Interviewer: The target is the retrotransposon gag domain-containing protein from Smittium simulii.

Target sequence: MNTEHLGDGTDIDKPEIWIKKFEKLAGMNKWSDQETSDVFEFLMSGRAGEWYSNKAKMVEWTSIKKEFLAQFSA

Starting antibody Fv, numbered sequentially along each chain: VH: EVQLQQSGPELEKPGASVKISCKASGYDFTSRVMNWVKQSNGKSLEWIGNIFVSVNIESYNQKFKGRATLTVDKSSSTAYMQLKSLTSEDSAVYYCARFRRRSRGMDYWGQGTTLTVSS VL: DIQMTQSPASLSASVGETVTITCRASKNIGILLAWYQQKQGKSPQLLVYNADDLAEGVPSRFSGSGSGTQFSLKINSLQPEDFGSYYCQHGLNRPLTFGGGTKLEIK

Modelled complex:
């Protein structure tokens, strides 16, 4: 999963589609909320990576997802 | 109290394989990302790859893909880096290094393992 | 790959002086930059993460600054233990890459 170009109109998934794919992966692997948050941070790159590094102390997956969609959805 | 203890020096011939270990203590090994870094000539630092331990997700520098393999043994809190098809260009010091949370910086490093590859 | 260009490659300074080391990224990396100190024969040690945050236990005479493509590490009032090599590293994408290093020597 790649977030480098997220929200800039390239050939990557729109934020909502990206999140659905990510949550499917988390469900398939039975990740806890903490694991889901940690893997999300690990995958963040490019503009999404810069955004996420400035959102320190978000731990709850639902909060992270909400903030991500608020930032990167039109 | 966080410690990363690496296995000792290695001397190998071209074409051989080596497996370097990195035993972690003082933190929850499974919740973190372990990186591997090569240092050539006491100066040049190159990232080899990393592994997210709890979920066993790996990534590699393309330069090392196909030759480097990162594994973990969760029961012993030990990470491993295997490098095969050795050449003299692989002579270097190899480090394991843990990502800091909320950062892509590496906050704890092993002591390094010297690999010498000579014909 | 993102190239990290450090300057200067070497620097001589006296105890008590203030020095600045710079790092330039070949593309915008936001604030995802770390600085390391490596003393002779030792492992690297994290000094700064996210461009300007000091790692735990790092003295306040160290400071990082910058964003985007241009970053600096400043060392105020150099101490004898500050001599060694310094490296920057980006964390934006893979592969992670390091600068070529700056060797800080006593004058």
């Amino acid at each position: 999963m790649n977030t480098e170009h997220l929200g800039d109109g390239t050939d990557i998934d729109k934020p909502e589609i990206w999140i659905k794919k990510f949550e499917k992966l988390a469900g398939m692997n039975k990740w806890s909320d903490q694991e889901t948050s940690d893997v999300f941070e690990f995958l963040m790159s490019g503009r999404a990576g810069e955004w996420y590094s400035n959102k320190a102390k978000m731990v709850e997956w639902t909060s992270i997802k909400k903030e991500f969609l608020a930032q990167f959805s039109a | 109290e966080v410690q990363l203890q690496q296995s000792g020096p290695e001397l190998e011939k071209p074409g051989a394989s080596v497996k370097i270990s990195c035993k972690a203590s003082g933190y929850d090994f499974t919740s973190r990302v372990m990186n591997w870094v090569k240092q050539s000539n006491g100066k040049s630092l190159e990232w080899i790859g990393n592994i997210f331990v709890s979920v066993n997700i790996e990534s590699y520098n393309q330069k090392f893909k196909g030759r480097a393999t990162l594994t973990v043994d969760k029961s012993s809190s030990t990470a491993y880096m295997q490098l095969k098809s050795l050449t003299s260009e692989d002579s270097a010091v190899y480090y394991c290094a843990r990502f800091r949370r909320r950062s892509r910086g590496m906050d704890y490093w092993g002591q390094g393992t010297t690999l010498t590859v000579s014909s | 790959d993102i190239q990290m260009t450090q300057s200067p490659a070497s620097l001589s300074a006296s105890v008590g002086e203030t020095v600045t080391i710079t790092c330039r990224a070949s593309k915008n990396i936001g604030i995802l930059l770390a600085w390391y100190q490596q003393k002779q024969g030792k492992s690297p040690q994290l000094l700064v993460y996210n461009a300007d945050d000091l790692a735990e236990g790092v003295p306040s005479r160290f400071s990082g600054s910058g964003s985007g493509t241009q970053f600096s590490l400043k060392i105020n009032s150099l101490q004898p233990e500050d001599f060694g090599s310094y490296y920057c590293q980006h964390g934006l994408n893979r592969p992670l890459t390091f600068g070529g290093g700056t060797k800080l020597e006593i004058k």

Designer: Every structure and outcome here reflects a computational prediction of the interface, not a laboratory measurement.

Interviewer: What does H:S54N do in the heavy chain's CDR-H2 loop?

Designer: It performs about the same as the starting design in silico. Serine and asparagine both only graze the target's Glu35, so exchanging one small polar side chain for another seems to add nothing. The start remains the running best.

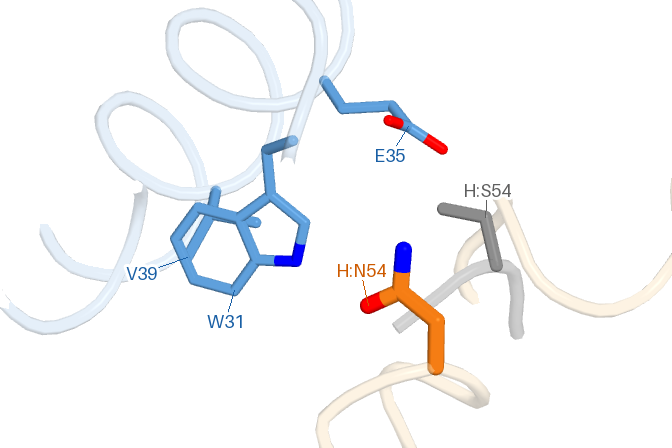
H:S54N near target Trp31, Glu35 and Val39, with the old side chain gray, the new one orange and target residues blue. Each close-up shows one of several predicted models, with close polar atoms joined by dashes; a bond that most other predictions lack is treated as absent in the text.

Interviewer: And H:S54L/V55I, in the same loop?

Designer: That outperforms the start in silico and becomes the running best. H:Leu54 rests against target Trp31 and Glu35, while H:Ile55 keeps valine's contacts with target Trp31 and Val39 and adds Met1. Light-chain L:Arg94 stops packing against target Phe42. Larger aliphatic groups probably cover this largely nonpolar patch better, though the pair doesn't separate their contributions.

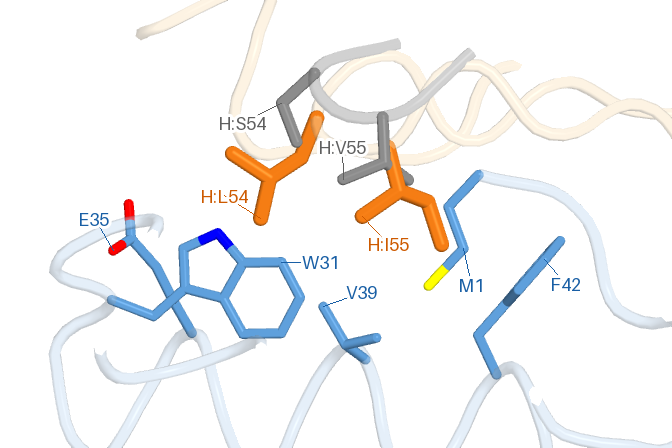
H:S54L/V55I near target Met1, Trp31, Glu35 and Val39, with the old binder overlaid on the new pose.

Interviewer: How does H:I57M/R101Y fare on that background?

Designer: It comes out about level and isn't kept. In CDR-H2, H:Met57 retains target Phe42 but trades Met1 and Thr3 for Leu43. In CDR-H3, H:Tyr101 still lies against target Gln34 and Asp38, replacing arginine's salt bridge to Asp38 with a hydrogen bond to Gln34. H:Arg104 gains a salt bridge to target Glu41. The gains and losses may cancel.

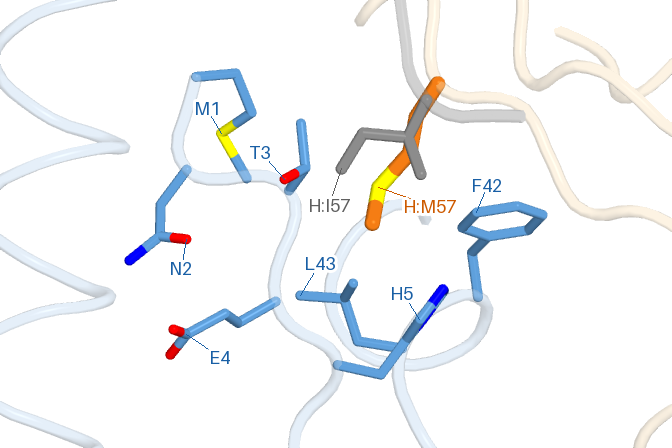
H:I57M near target Met1, Thr3, Phe42 and Leu43.

Interviewer: What about H:S31P in CDR-H1?

Designer: There is no real change, so serine stays. It has no consistent target contact here, and proline merely brushes the target's Glu35 and Asp38, apparently too lightly to matter.

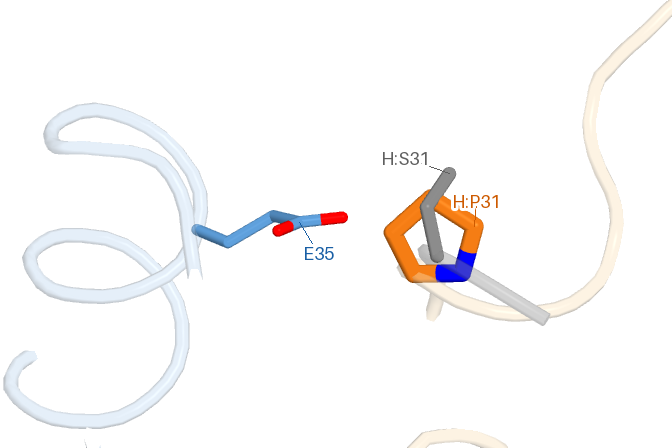
H:S31P beside target Glu35.

Interviewer: What happens with L:G30D/R94Y?

Designer: It underperforms by a wide margin in silico. In the running best, L:Gly30 in CDR-L1 has no steady contact, while L:Arg94 in CDR-L3 hydrogen-bonds to the backbone of target Phe42. Losing that bond could matter, but the mutant can't be placed reliably on the target, so the cause stays open.

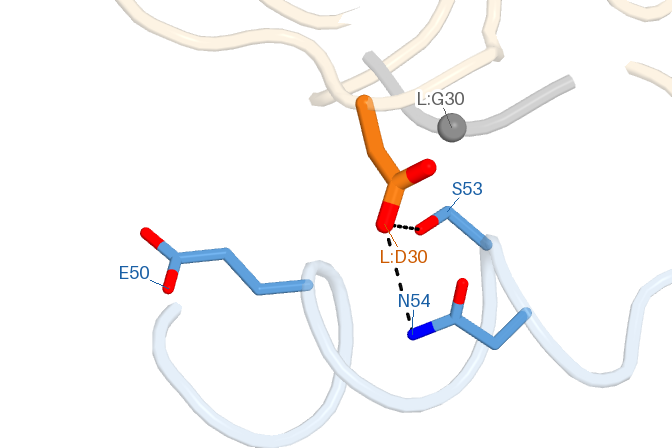
L:G30D near target Glu50, Ser53 and Asn54.

Interviewer: And H:D28T/N56D?

Designer: The result is roughly a tie, and neither mutation is carried forward. These CDR-H1 and CDR-H2 positions make no lasting contact with the target before or after, which may explain why moving a negative charge between them matters little.

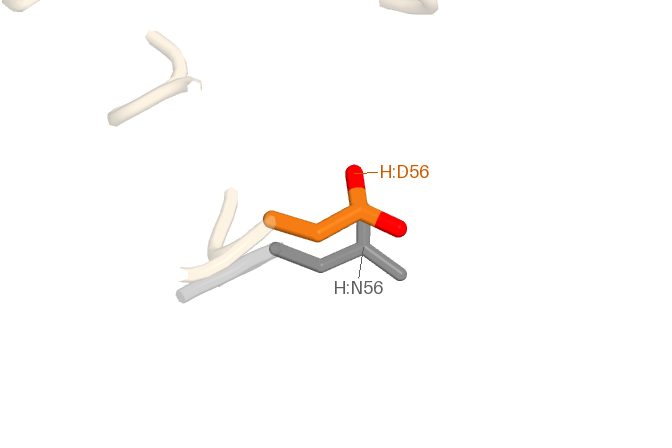
H:N56D, with no target residue close enough to be drawn.

Interviewer: What does H:R102K do in CDR-H3?

Designer: It matches the running best without replacing it. Arginine only skims target Glu41, Ala56, Met58 and Val59. Lysine keeps the positive charge, leans on Val59 and hydrogen-bonds to Glu41 through its own backbone, yet those contacts bring no clear predicted benefit.

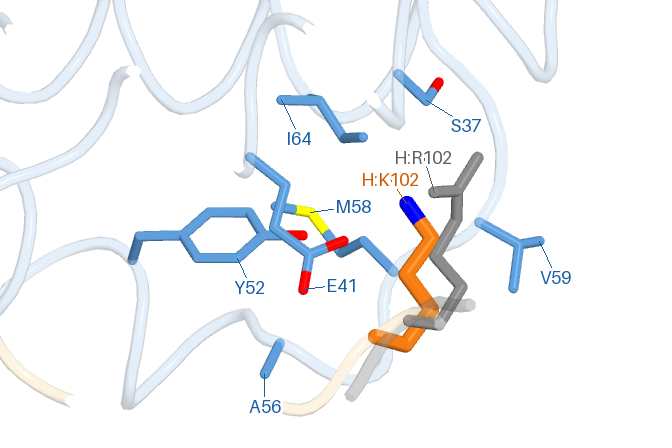
H:R102K near target Glu41, Ala56, Met58 and Val59.

Interviewer: How about H:L54D?

Designer: This design underperforms in silico. Leucine sits against target Trp31 and Glu35, whereas aspartate hardly reaches Trp31. It likely gives up nonpolar packing while bringing a negative charge near Glu35, so leucine stays.

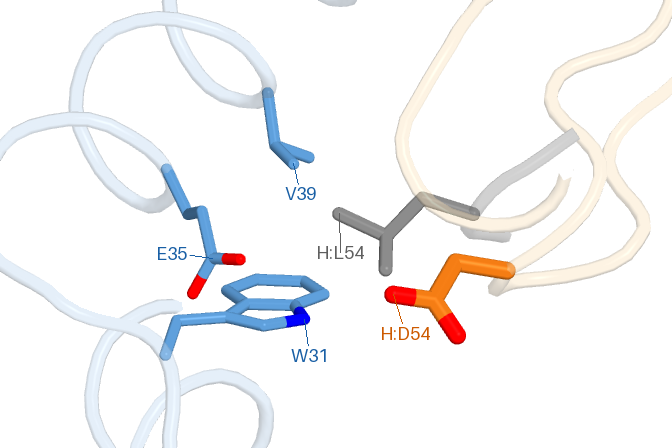
H:L54D near target Trp31, Glu35 and Val39.

Interviewer: What comes of H:V33R/R101Q?

Designer: In silico it underperforms heavily, with no dependable pose. H:Val33 in CDR-H1 normally touches target Phe42, and H:Arg101 forms a salt bridge with target Asp38. Crowding the aromatic ring or removing the charge pair could each be costly, but I can't tell them apart.

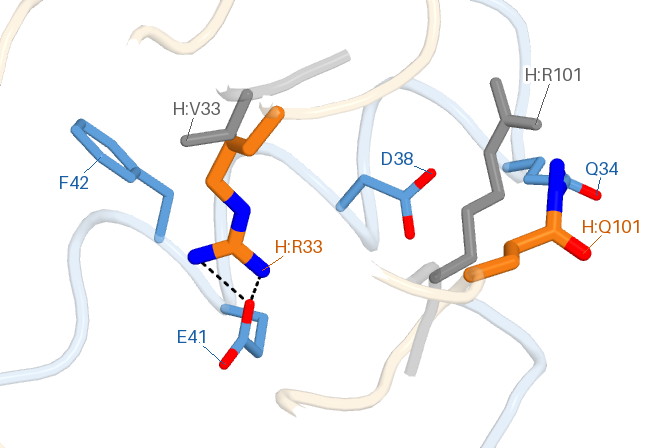
H:V33R/R101Q near target Gln34, Asp38, Glu41 and Phe42.

Interviewer: And H:R102N?

Designer: It outperforms the running best in silico and is carried forward alongside H:S54L/V55I. Arginine's glancing contacts give way to a hydrogen bond from the backbone of H:Asn102 to target Glu41, and H:Arg104 now settles against target Tyr52. Lysine makes that backbone bond too, so the bond alone doesn't explain the gain. A shorter, neutral side chain may let the loop sit better.

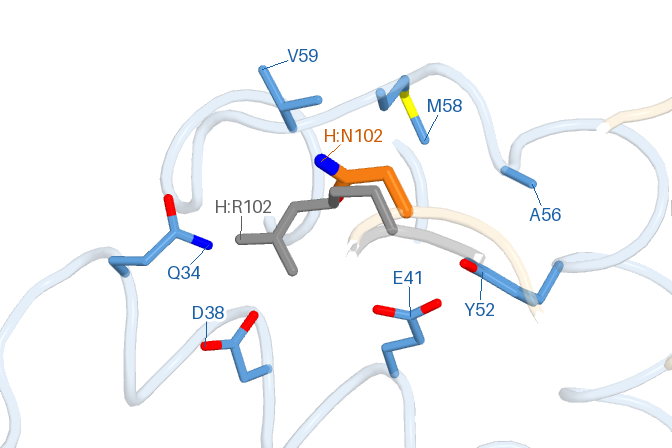
H:R102N near target Glu41, Tyr52 and Val59.

Interviewer: What about H:R101N/S103Y, on either side of it?

Designer: That pair underperforms in silico. H:Asn101 still touches target Gln34 but loses the packing and salt bridge with Asp38. The backbone of H:Ser103 bonds to target Glu41, whereas tyrosine only grazes Glu41 and Phe42. H:Arg104 also loses its bond to the backbone of target Met44. The pair seems to loosen the polar network around CDR-H3.

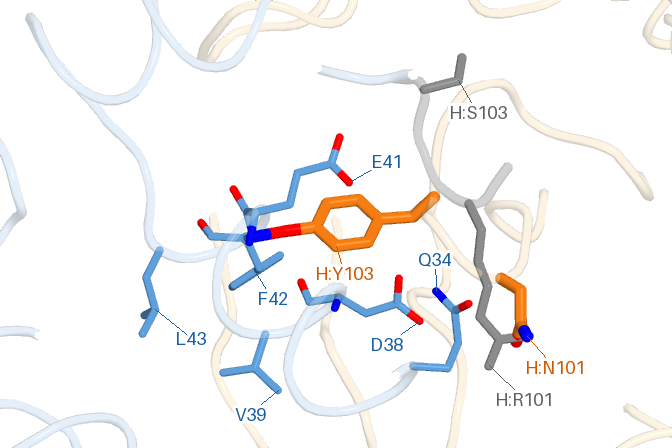
H:R101N/S103Y near target Gln34, Asp38, Glu41 and Phe42.

Interviewer: How does H:I55F do?

Designer: It underperforms severely in silico. Isoleucine nestles among target Met1, Trp31, Val39 and Phe42, while phenylalanine keeps only Trp31. H:Leu54 also comes away from target Glu35, and a new salt bridge from L:Arg94 to target Asp8 doesn't compensate. The rigid ring probably fits poorly where a branched side chain fits well, so being hydrophobic isn't enough.

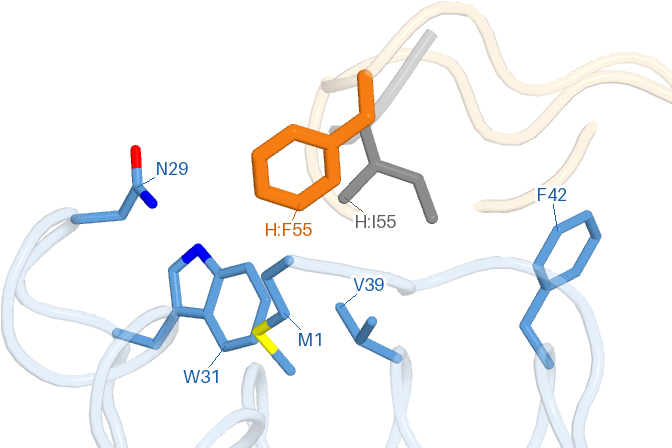
H:I55F near target Met1, Trp31, Val39 and Phe42.

Interviewer: And L:L32A, in CDR-L1?

Designer: The alanine design underperforms in silico. Leucine covers target Tyr52 and Ser53, but alanine scarcely reaches Ser53, and H:Arg104 loses its own packing against Tyr52. That suggests leucine's bulk supports a patch shared by both antibody chains.

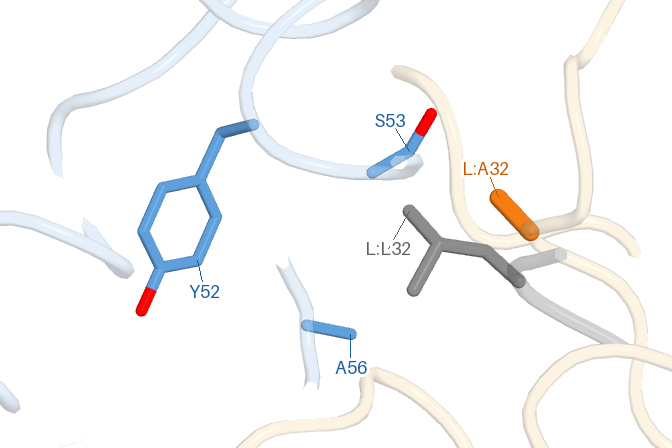
L:L32A near target Tyr52, Ser53 and Ala56.

Interviewer: What does L:G30L/I31Q do in that loop?

Designer: It greatly underperforms the running best in silico. L:Leu30 contacts target Asn54 more fully than glycine does, but L:Gln31 loses isoleucine's backbone-to-backbone hydrogen bond with target Ser53 and its packing against Lys57. Heavy-chain contacts with target Asp38, Glu41 and Phe42 drop out too. The disturbance appears to spread across the interface, though either mutation could be responsible.

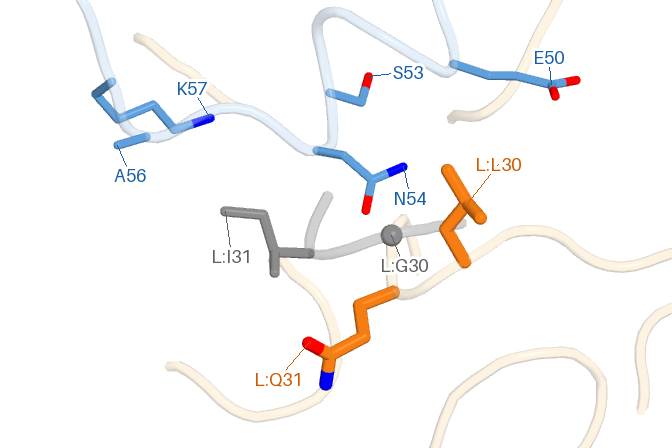
L:G30L/I31Q near target Ser53, Asn54 and Lys57.

Interviewer: What about H:I57L/N102R?

Designer: It underperforms in silico. H:Leu57 keeps target Phe42 but loses Thr3. The restored H:Arg102 retains the backbone bond to target Glu41 and adds hydrogen bonds to Tyr52 and the backbones of Ala56 and Met58. Meanwhile, H:Ile55 loses target Phe42 and H:Arg104 loses target Tyr52. The extra bonds apparently don't repay the lost packing, consistent with the earlier preference for H:Asn102.

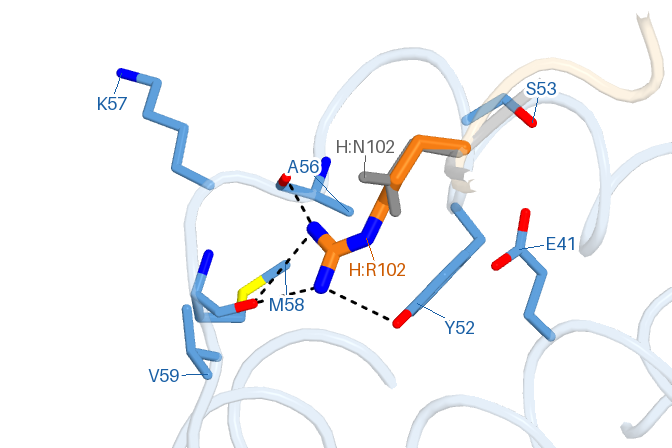
H:N102R near target Glu41, Tyr52, Ala56 and Met58, with the old binder overlaid on the new pose.

Interviewer: And H:R101S/L:G30S, across both chains?

Designer: This one underperforms in silico as well. H:Ser101 gives up arginine's contacts with target Gln34 and Asp38, and L:Ser30, like glycine, only brushes the target. The pose shifts, gaining hydrogen bonds to target Glu50 and Ser53 while losing those from H:Asn102 and H:Arg104 to target Glu41. Removing the long side chain may let the binder slide, but that mutation isn't isolated.

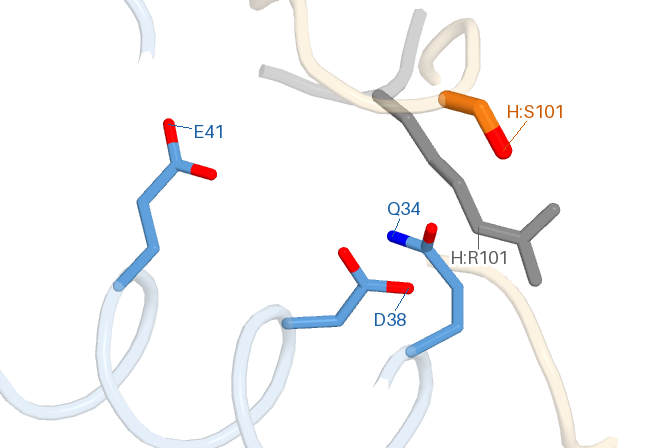
H:R101S near target Gln34, Asp38 and Glu41.

Interviewer: How does H:F52T/S59Y fare in CDR-H2?

Designer: It underperforms sharply in silico. H:Phe52 normally spans target Asp38, Val39 and Phe42, while H:Ser59 lightly touches Phe42. Threonine may leave a gap, or tyrosine may crowd the site. With no trustworthy pose for the mutant, both are guesses.

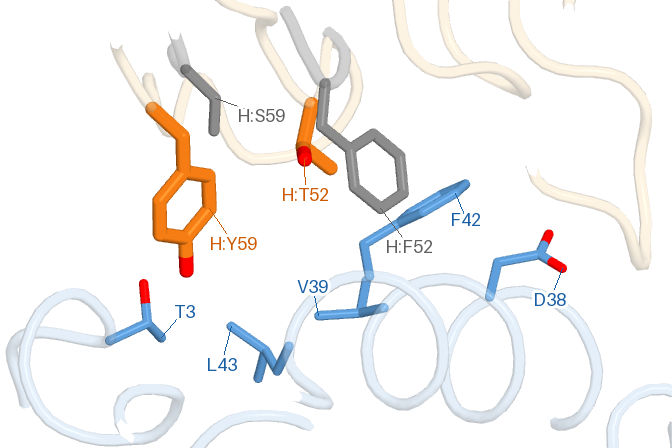
H:F52T/S59Y near target Asp38, Val39 and Phe42.

Interviewer: What about H:F52H/F99R?

Designer: It outperforms the running best in silico and takes its place. H:His52 preserves the ring's packing against target Val39 and Phe42 and hydrogen-bonds to Asp38. In CDR-H3, H:Phe99 has no steady contact, but H:Arg99 forms a salt bridge with target Asp38, bonds to its backbone and lies against Phe42. Some contacts go, including the bonds from H:Asn102 to target Glu41 and from H:Arg104 to target Met44. Better polar pairing around Asp38 plausibly outweighs them, with the credit belonging to the pair.

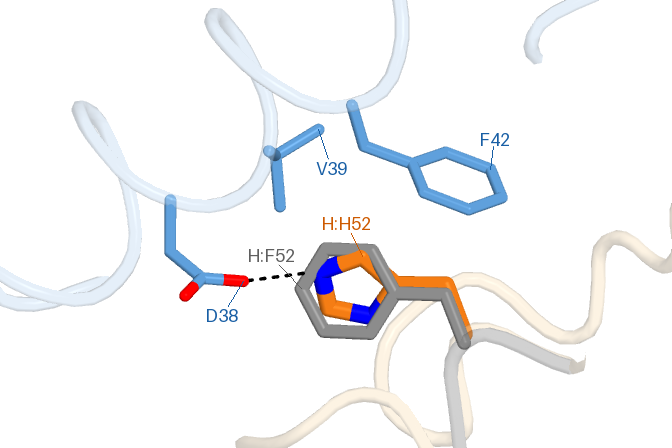
H:F52H near target Asp38, Val39 and Phe42.

Interviewer: Which design is best overall?

Designer: The one carrying H:F52H/S54L/V55I/F99R/R102N, with the light chain unchanged. It far outperforms the start in silico, although confidence in its predicted interface is moderate.

Its sequence is: VH: EVQLQQSGPELEKPGASVKISCKASGYDFTSRVMNWVKQSNGKSLEWIGNIHVLINIESYNQKFKGRATLTVDKSSSTAYMQLKSLTSEDSAVYYCARRRRNSRGMDYWGQGTTLTVSS VL: DIQMTQSPASLSASVGETVTITCRASKNIGILLAWYQQKQGKSPQLLVYNADDLAEGVPSRFSGSGSGTQFSLKINSLQPEDFGSYYCQHGLNRPLTFGGGTKLEIK

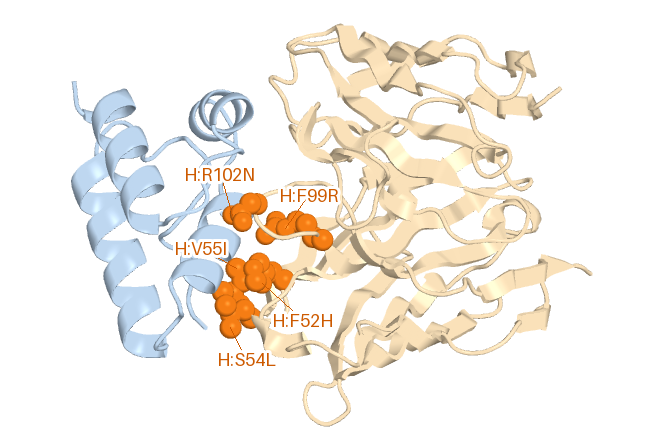
The whole final complex, with the target pale blue, the binder pale orange and side chains that differ from the start as orange spheres.

Interviewer: So what does this target want from a binder?

Designer: The predictions favor well-fitted aliphatic side chains around target Trp31, Val39 and Phe42, supplied by H:Val33, H:Leu54, H:Ile55 and H:Ile57. Around target Asp38, they favor hydrogen bonding and positive charge, with H:His52 and H:Arg99 together beside H:Arg101. Tyrosine at H:101 is tolerated in one pair, while every design with a shorter residue there underperforms, always with a second mutation present.

They also prefer compact, neutral asparagine at H:102, with H:Arg104 reaching target Glu41 and Tyr52, and L:Ile31 and L:Leu32 holding the target's Tyr52 to Lys57 stretch. The clearest things to avoid are aspartate at H:54, phenylalanine at H:55 and alanine at L:32. Overall, the predictions favor adding polar partners while preserving the packing around them.